Mutating a nanobody against a DUF1048 domain-containing protein

Target, a DUF1048 domain-containing protein from Bacillota: MEINIFSILQRWKQEKAEYRRYKKRINSLPRDYQIVMNEIENFLWTSAADHDSAMFMFKVLQDVLEFFESKAQEGMDVLDVVGQDVGGFCDDLLHELQGQTWNGKRKEQLNENIRKKLGRGE

Starting nanobody: EVQLLESGGGEVQPGGSLRLSCAASGFTFSDYSMHWYRQAPGKQREWVSTINQEGITFYAESVKGRFTISRDNAKNTLYLQMSSLRAEDTAVYYCARLLLPDGLFFVWGQGTLVTVKP

Co-folded model of the target and the binder:
Amino acid sequence: MEINIFSILQRWKQEKAEYRRYKKRINSLPRDYQIVMNEIENFLWTSAADHDSAMFMFKVLQDVLEFFESKAQEGMDVLDVVGQDVGGFCDDLLHELQGQTWNGKRKEQLNENIRKKLGRGE
Amino acid sequence: EVQLLESGGGEVQPGGSLRLSCAASGFTFSDYSMHWYRQAPGKQREWVSTINQEGITFYAESVKGRFTISRDNAKNTLYLQMSSLRAEDTAVYYCARLLLPDGLFFVWGQGTLVTVKP
Repeated sequence: MEINIFSILQRWKQEKAEYRRYKKRINSLPRDYQIVMNEIENFLWTSAADHDSAMFMFKVLQDVLEFFESKAQEGMDVLDVVGQDVGGFCDDLLHELQGQTWNGKRKEQLNENIRKKLGRGE
Repeated sequence: EVQLLESGGGEVQPGGSLRLSCAASGFTFSDYSMHWYRQAPGKQREWVSTINQEGITFYAESVKGRFTISRDNAKNTLYLQMSSLRAEDTAVYYCARLLLPDGLFFVWGQGTLVTVKP
């Protein structure tokens, strides 16, 4: 039986103010950071494998947010923070989650979507 | 315990070359993207280059064409081949890896100093 990670996050959202505060913190980031953070969140949701990883996934997302807040305060460009490879950054996160590794096509699509949304051509 | 140890820095004249190394231990090296950052005196740490798990490379515009990042997964070693060095490349160079689970942050080595003489 597969459990949808999105459904678990929705129930948590309805019951706890922490998810709402998390979204507010994202909205306080510089715009480029918000775009990348939201794409990372969406990308990781499609990689959730089971119910038991749901709470760990949210902790990982909170850690990413805290990291981005720190780097934004330092004035770093968000793409420099992730080494211009958002897909590889996410793959590193997934290795820590013991989840399945993404294929190269999914990582390449994520990088392209970020470039389009930030208006940064190669 | 994840550990990174940079080496290979030194003094060099403009136009010269250096090869930096980063010895990694405490993790499955091939599973992670690896990065080089640098920090010049009085400046913020800046990203230099990245090599991902599949060996695809990325470079800051300021070093593109002059620096080459590489990795040897059998030796758990990251490299940065620097050529056509300029005075503005003078900095402490750090290798880095993303770290969980106690919080998201880069694990840094101690750094290795590169000085390009005027």

The site was a largely helical target surface, where hydrophobic Val64, Phe67, Phe89 and Leu93 lay among acidic Asp63, Asp92 and Glu96. The nanobody's CDR3 covered the hydrophobic patch, CDR1 met the helix bearing target Asp92 and His95, and CDR2 and the framework reached the target loop from Gly83 to Asp85. Numbering is sequential along each chain and follows no antibody scheme.

All structures and binding outcomes described here came from computational prediction, not measurement. Each mutant was built on and compared with the baseline, the best design up to that point.

The verdict on F58R with L104M was poorer predicted binding. Binder Phe58 had rested against target Gln84 and Asp85, and binder Leu104 against target Asp63, Val64, Phe67 and Leu93. Arginine and methionine are more flexible and may have fitted less snugly, but the mutant could not be placed reliably, and neither mutation could be singled out.

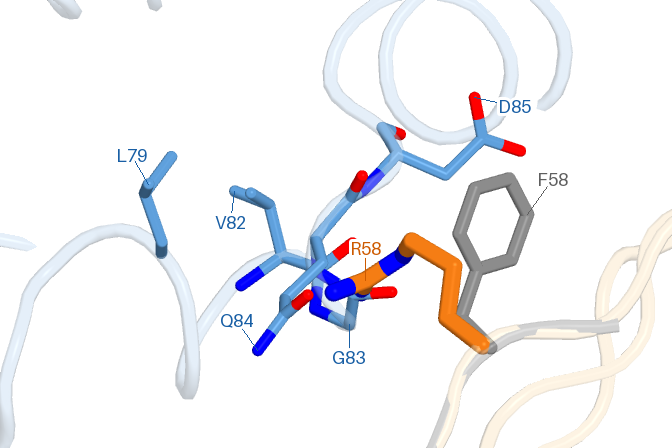
F58R is overlaid on the earlier pose near target Gln84 and Asp85, with the old side chain gray, the new one orange and target residues blue. The close-ups each come from a single predicted structure, whose polar contacts are dashed; the text counts only contacts that most of the models share.

Engineered into the baseline, F105Y and F106Y tightened predicted binding, and both were kept. Binder position 105 only grazed target Phe67 with either ring. Binder Tyr106 still lay against that residue and added a hydrogen bond to the backbone of target Val81, a plausible benefit of its hydroxyl, though the mutations were not separated. Elsewhere, binder Gln53 gained a bond to the target Gly88 backbone, and binder Leu100 reached target Asp63.

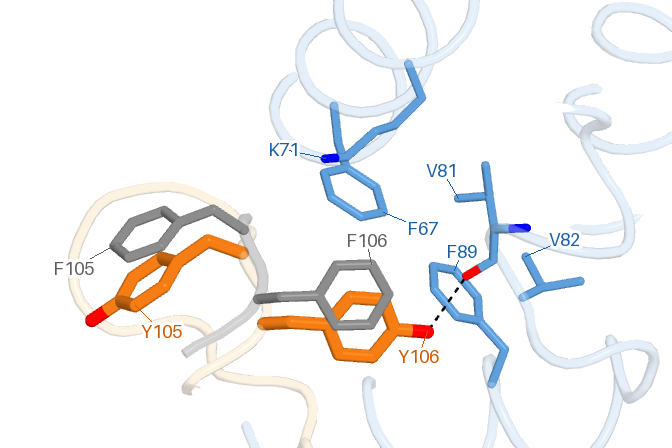
F105Y and F106Y are shown with target Phe67 and Val81.

When D31Y and L104W were made together, predicted affinity fell sharply, and no dependable pose emerged. Binder Asp31 had contacted target His95, while binder Leu104 had nestled into the hydrophobic patch. Tryptophan may have been too bulky there, although this pair alone could not establish that.

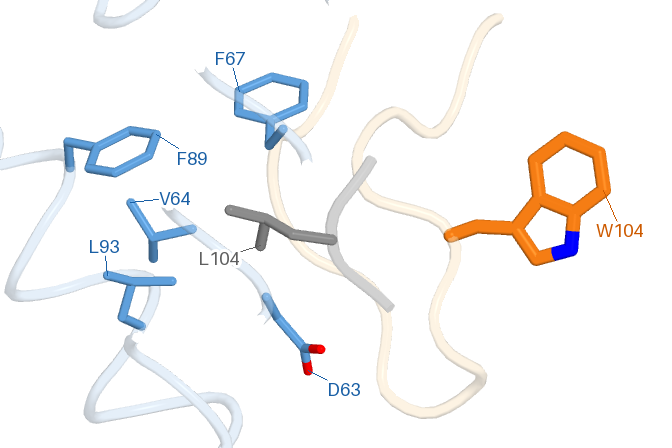
L104W is overlaid on the earlier pose among target Val64, Phe67 and Leu93.

The result for P101L was greatly improved predicted binding, and it joined the baseline. Binder Pro101 had brushed target Gln100, and leucine made no lasting target contact, so contacts did not explain the gain. Proline restricts the backbone, and its removal may have let CDR3 settle more comfortably.

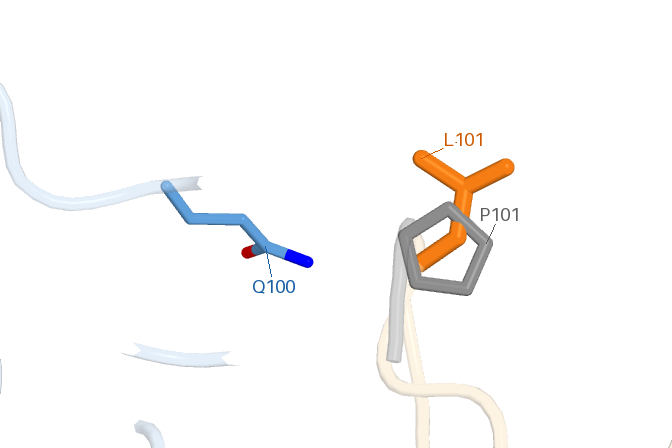
P101L is shown with target Gln100.

Introduced together, Q53N and L99H left predicted binding about the same and were not kept. The shorter Asn53 lost glutamine's hydrogen bonds to target Gly88 and Asp92, and binder Ser33 also lost a bond to that aspartate. Binder His99 bonded to target Glu96, which leucine had hardly reached, so losses and gains may have cancelled.

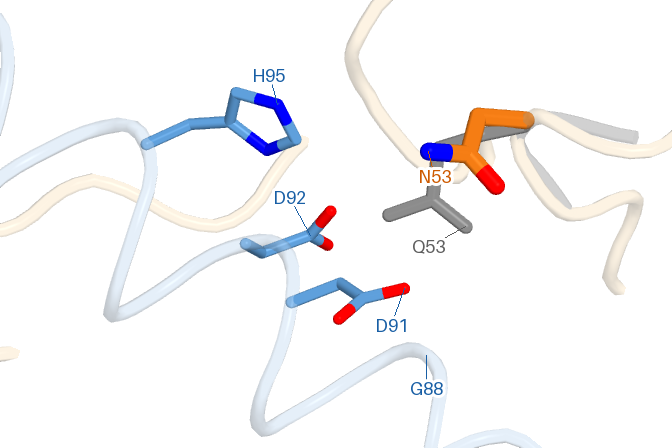
Q53N is shown with target Gly88, Asp91, Asp92 and His95.

With Y32K and Y106L, modelled affinity slipped. Binder Lys32 formed a salt bridge with target Glu96 but gave up the ring's packing against target Asp92 and His95. Binder Leu106 still met target Phe67 but lacked the bond to target Val81. Binder Ser33, Leu98 and Leu100 lost contacts too, and the new charge pair apparently could not compensate.

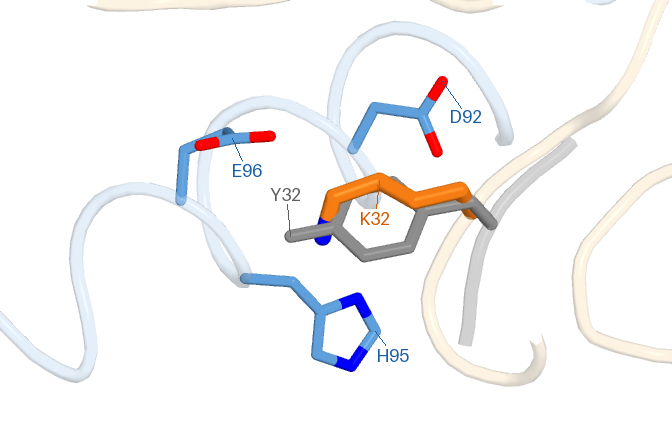
Y32K is shown with target Asp92, His95 and Glu96.

For F58Y, the prediction was essentially unchanged binding, so phenylalanine stayed. Both rings lay against target Gln84 and Asp85. A hydrogen bond appeared between binder Thr50 and the target Gly83 backbone, without evident benefit.

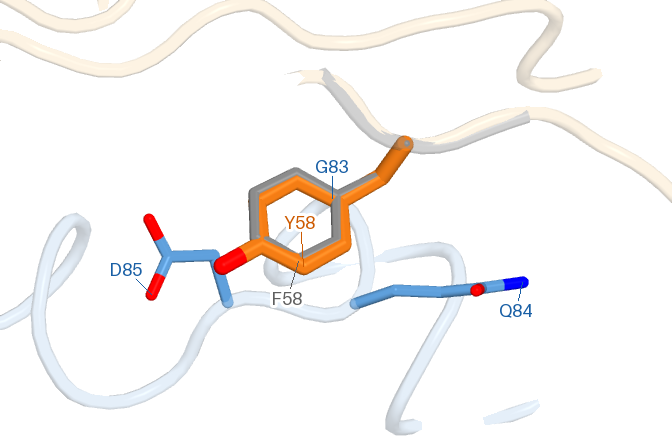
F58Y is shown with target Gly83, Gln84 and Asp85.

Built into the baseline, L99R and L101G strengthened predicted binding and were carried forward. Contacts offered no explanation: binder position 99 still only skimmed target Glu96, and position 101 still had no steady partner. Arginine may have been drawn to the acidic surface from a distance, or glycine may have eased the loop's turn.

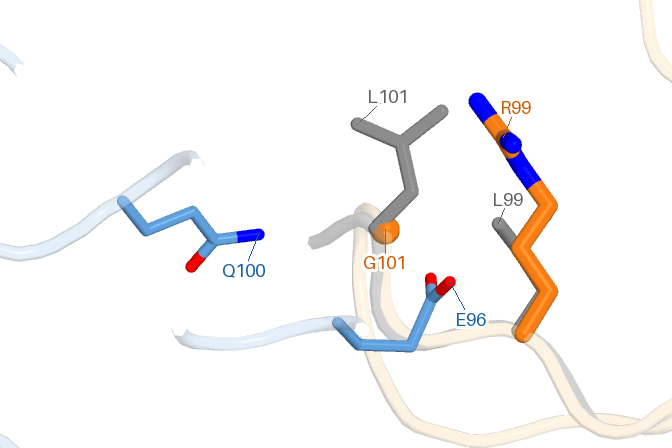
L99R and L101G are shown with target Glu96 and Gln100.

When F58Y was paired with R99K, predicted affinity held, and the baseline stood. Tyrosine kept the ring's contacts with the target loop, while binder Lys99 formed a salt bridge with target Glu96 that arginine had not. Positive charge in this region may have mattered more than a particular pairing.

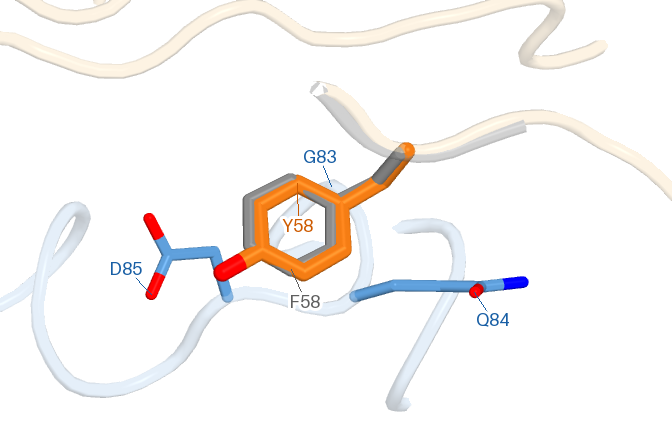
F58Y is shown beside target Gln84 and Asp85.

The verdict on S33F was far poorer predicted binding, with no reliable placement on the target. Binder Ser33 had hydrogen-bonded to target Asp92 through both backbone and side chain. Phenylalanine removed the hydroxyl and probably crowded this close approach to the helix.

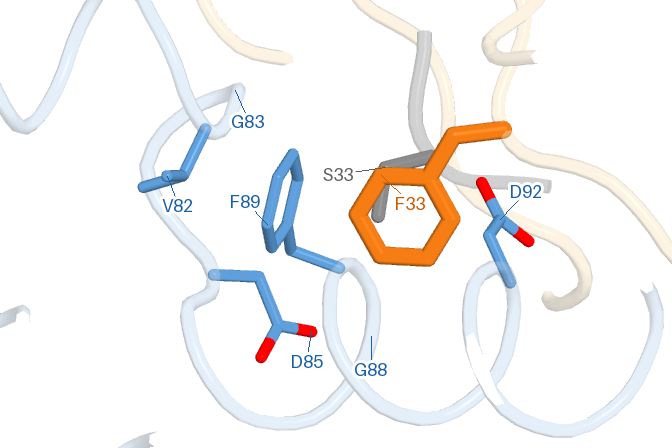
S33F is shown with target Gly88, Phe89 and Asp92.

Engineered into the baseline, R97E greatly loosened predicted binding. Binder Arg97 had formed a salt bridge with target Glu96, and the mutation put two negative charges close together instead. Turning attraction into repulsion was the likely cause.

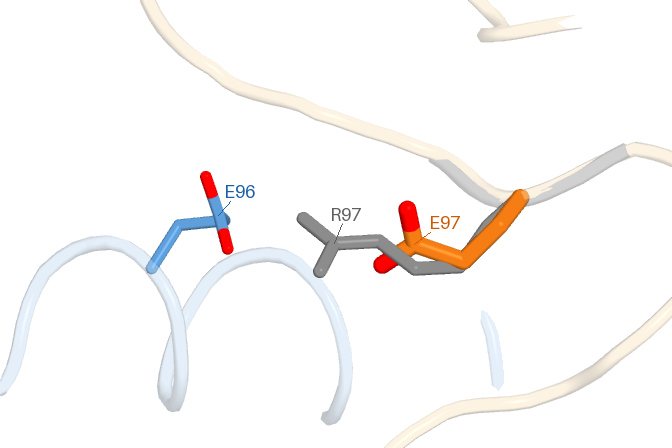
R97E is shown with target Glu96.

With E54R and F58Y in place, computed affinity was preserved, and neither was adopted. The ring again lay against target Gln84 and Asp85, while binder position 54 had no stable target contact with either charge. Extra positive charge apparently did not help everywhere, even against an acidic site.

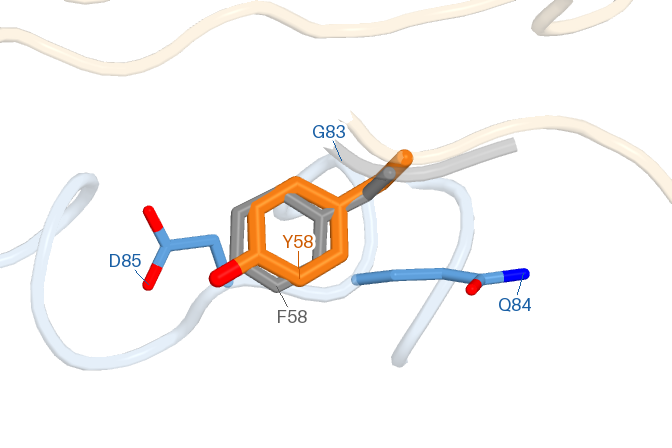
F58Y is shown alongside target Gly83, Gln84 and Asp85.

The result for D31Y alone was little change in predicted binding, and aspartate was retained. Tyrosine kept the packing against target His95 and made a backbone hydrogen bond to it, as aspartate had in an earlier baseline. This tolerance pointed to L104W as the likelier problem in their earlier pairing.

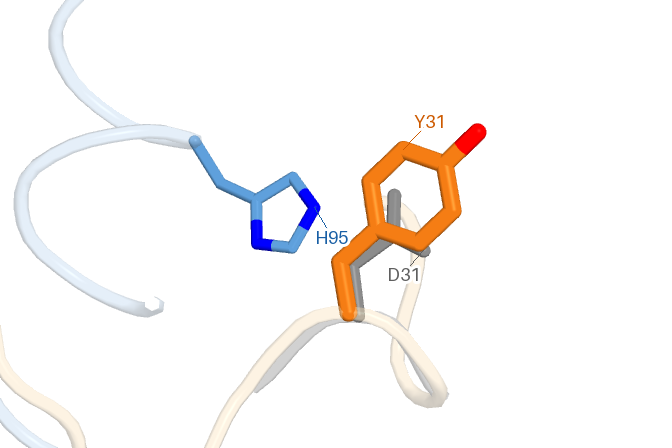
D31Y is shown with target His95.

Introduced together, F58D and L100E severely weakened predicted binding and left the pose uncertain. Binder Phe58 had lain against target Gln84 and Asp85, and binder Leu100 against target Val60, Asp63 and Glu96. Each mutation replaced a nonpolar side chain with an acid beside target acids, so either could have added repulsion to lost packing.

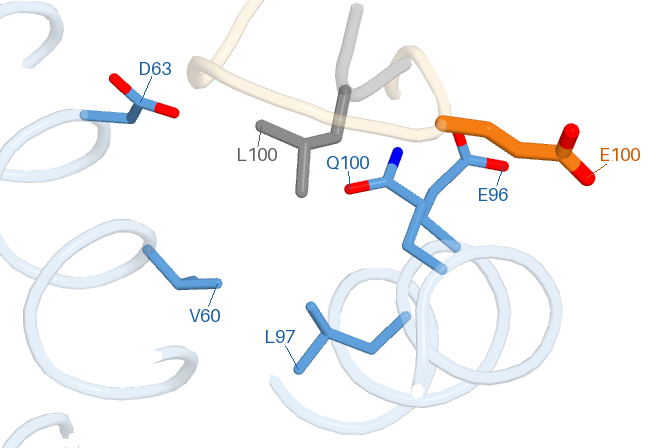
L100E is overlaid on the earlier pose near target Val60, Asp63 and Glu96.

When R99E was made, predicted affinity declined. Binder Arg99 had made only glancing contact with target Glu96, but glutamate brought a like charge close to it. Charges act over a distance, which probably explained why so light a contact mattered.

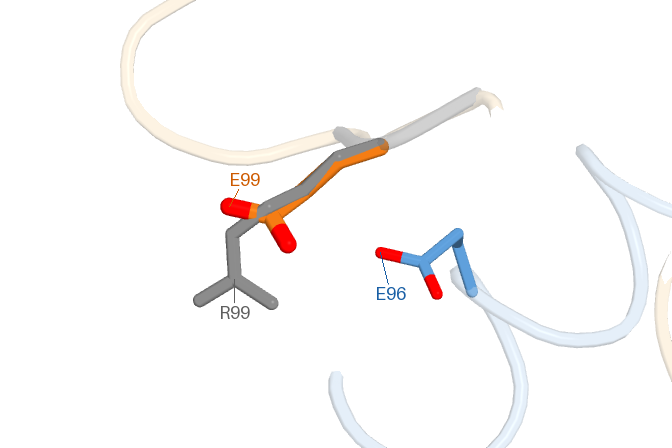
R99E is shown with target Glu96.

For H35Q, predicted binding was unaffected, and histidine stayed. Both side chains scarcely reached target Gly83, suggesting that little depended on this contact.

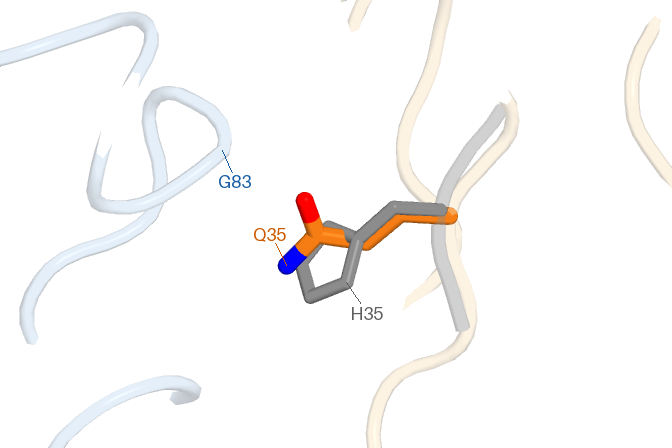
H35Q is shown with target Gly83.

Built into the baseline, R99G and G103T greatly reduced predicted binding. Contacts changed too little to explain it: binder position 99 still grazed target Glu96, and binder Thr103 brushed target Glu66 as well as the Asp63 that glycine had skimmed. The lost positive charge or an altered CDR3 shape could have been responsible, since glycine allows backbone angles that threonine disfavors.

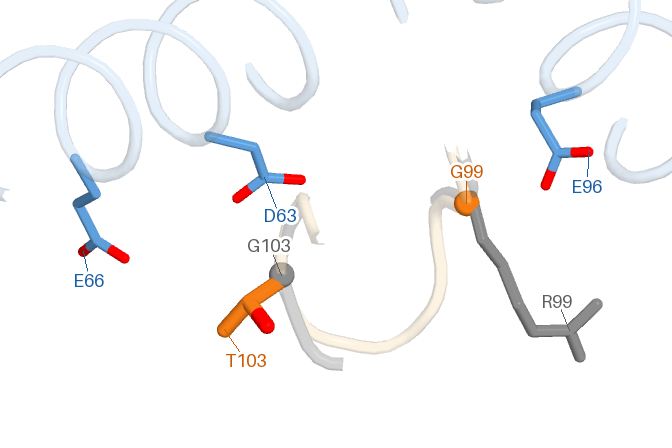
R99G and G103T are shown with target Asp63, Glu66 and Glu96.

With Q53L and L98G, modelled affinity dropped steeply, and no trustworthy pose was found. Leucine could not replace binder Gln53's hydrogen bonds to target Gly88 and Asp92, and glycine removed binder Leu98's packing against target Phe89, Asp92 and Leu93. The earlier Q53N mutant had lost those bonds without a net penalty, casting suspicion on L98G, though L99H may have compensated there.

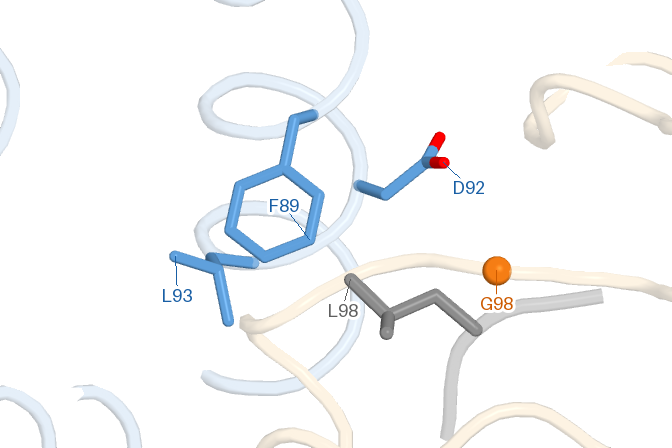
L98G is overlaid on the earlier pose near target Phe89, Asp92 and Leu93.

The verdict on S33H with Y105L was much poorer predicted binding. Binder His33 kept serine's bonds to target Asp92, pressed against target Gly88, Phe89 and Asp92, and bonded to the Gly88 backbone, while binder Gln53 lost its own bond there. Binder Leu105, like tyrosine, only grazed target Phe67. Crowding at position 33 would agree with S33F, but losing the ring at 105 may also have contributed.

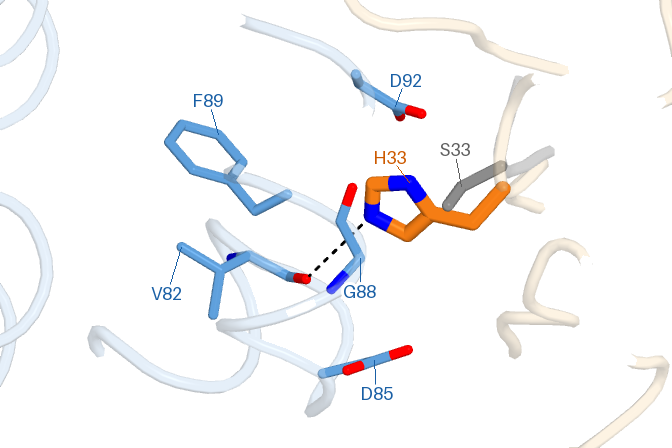
S33H is shown with target Gly88, Phe89 and Asp92.

The best design overall carried L99R, P101G (by way of leucine), F105Y and F106Y. It was predicted to bind far better than the starting nanobody, and its interface was modelled with confidence.

Final nanobody: EVQLLESGGGEVQPGGSLRLSCAASGFTFSDYSMHWYRQAPGKQREWVSTINQEGITFYAESVKGRFTISRDNAKNTLYLQMSSLRAEDTAVYYCARLRLGDGLYYVWGQGTLVTVKP

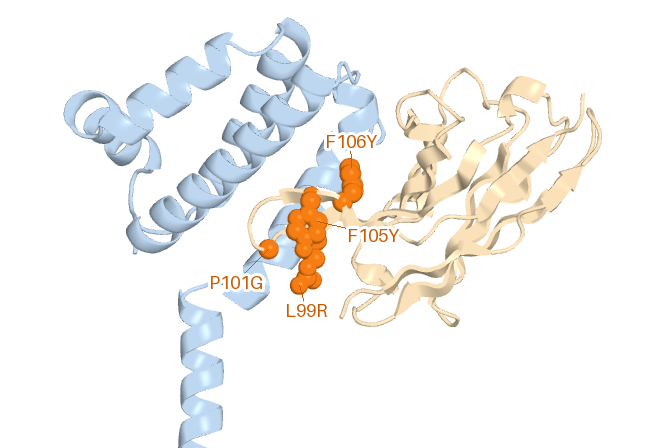
The final complex is shown with the target pale blue, the binder pale orange and the side chains that differ from the start as orange spheres.

The predictions favored a binder that covered the target's hydrophobic patch and its rim with leucines at 98, 100 and 104, and with tyrosines at 105 and 106, the latter also reaching the target backbone. Along the helix bearing target Asp92 and Glu96, they favored binder Tyr32, a small polar Ser33 and a positive Arg97, with Gln53 supplying further hydrogen bonds and arginine or lysine at 99. Either phenylalanine or tyrosine suited binder position 58 against the target loop, and the substitutions tried at 31, 35 and 54 could be tolerated.

The predictions disfavored proline at binder position 101, bulk at 33 and acids at 97 or 99, each on the evidence of a single mutation. Paired mutations suggested, less firmly, also avoiding charge at 58, an acid at 100, and the replacement of binder Leu98, Gly103 or Leu104.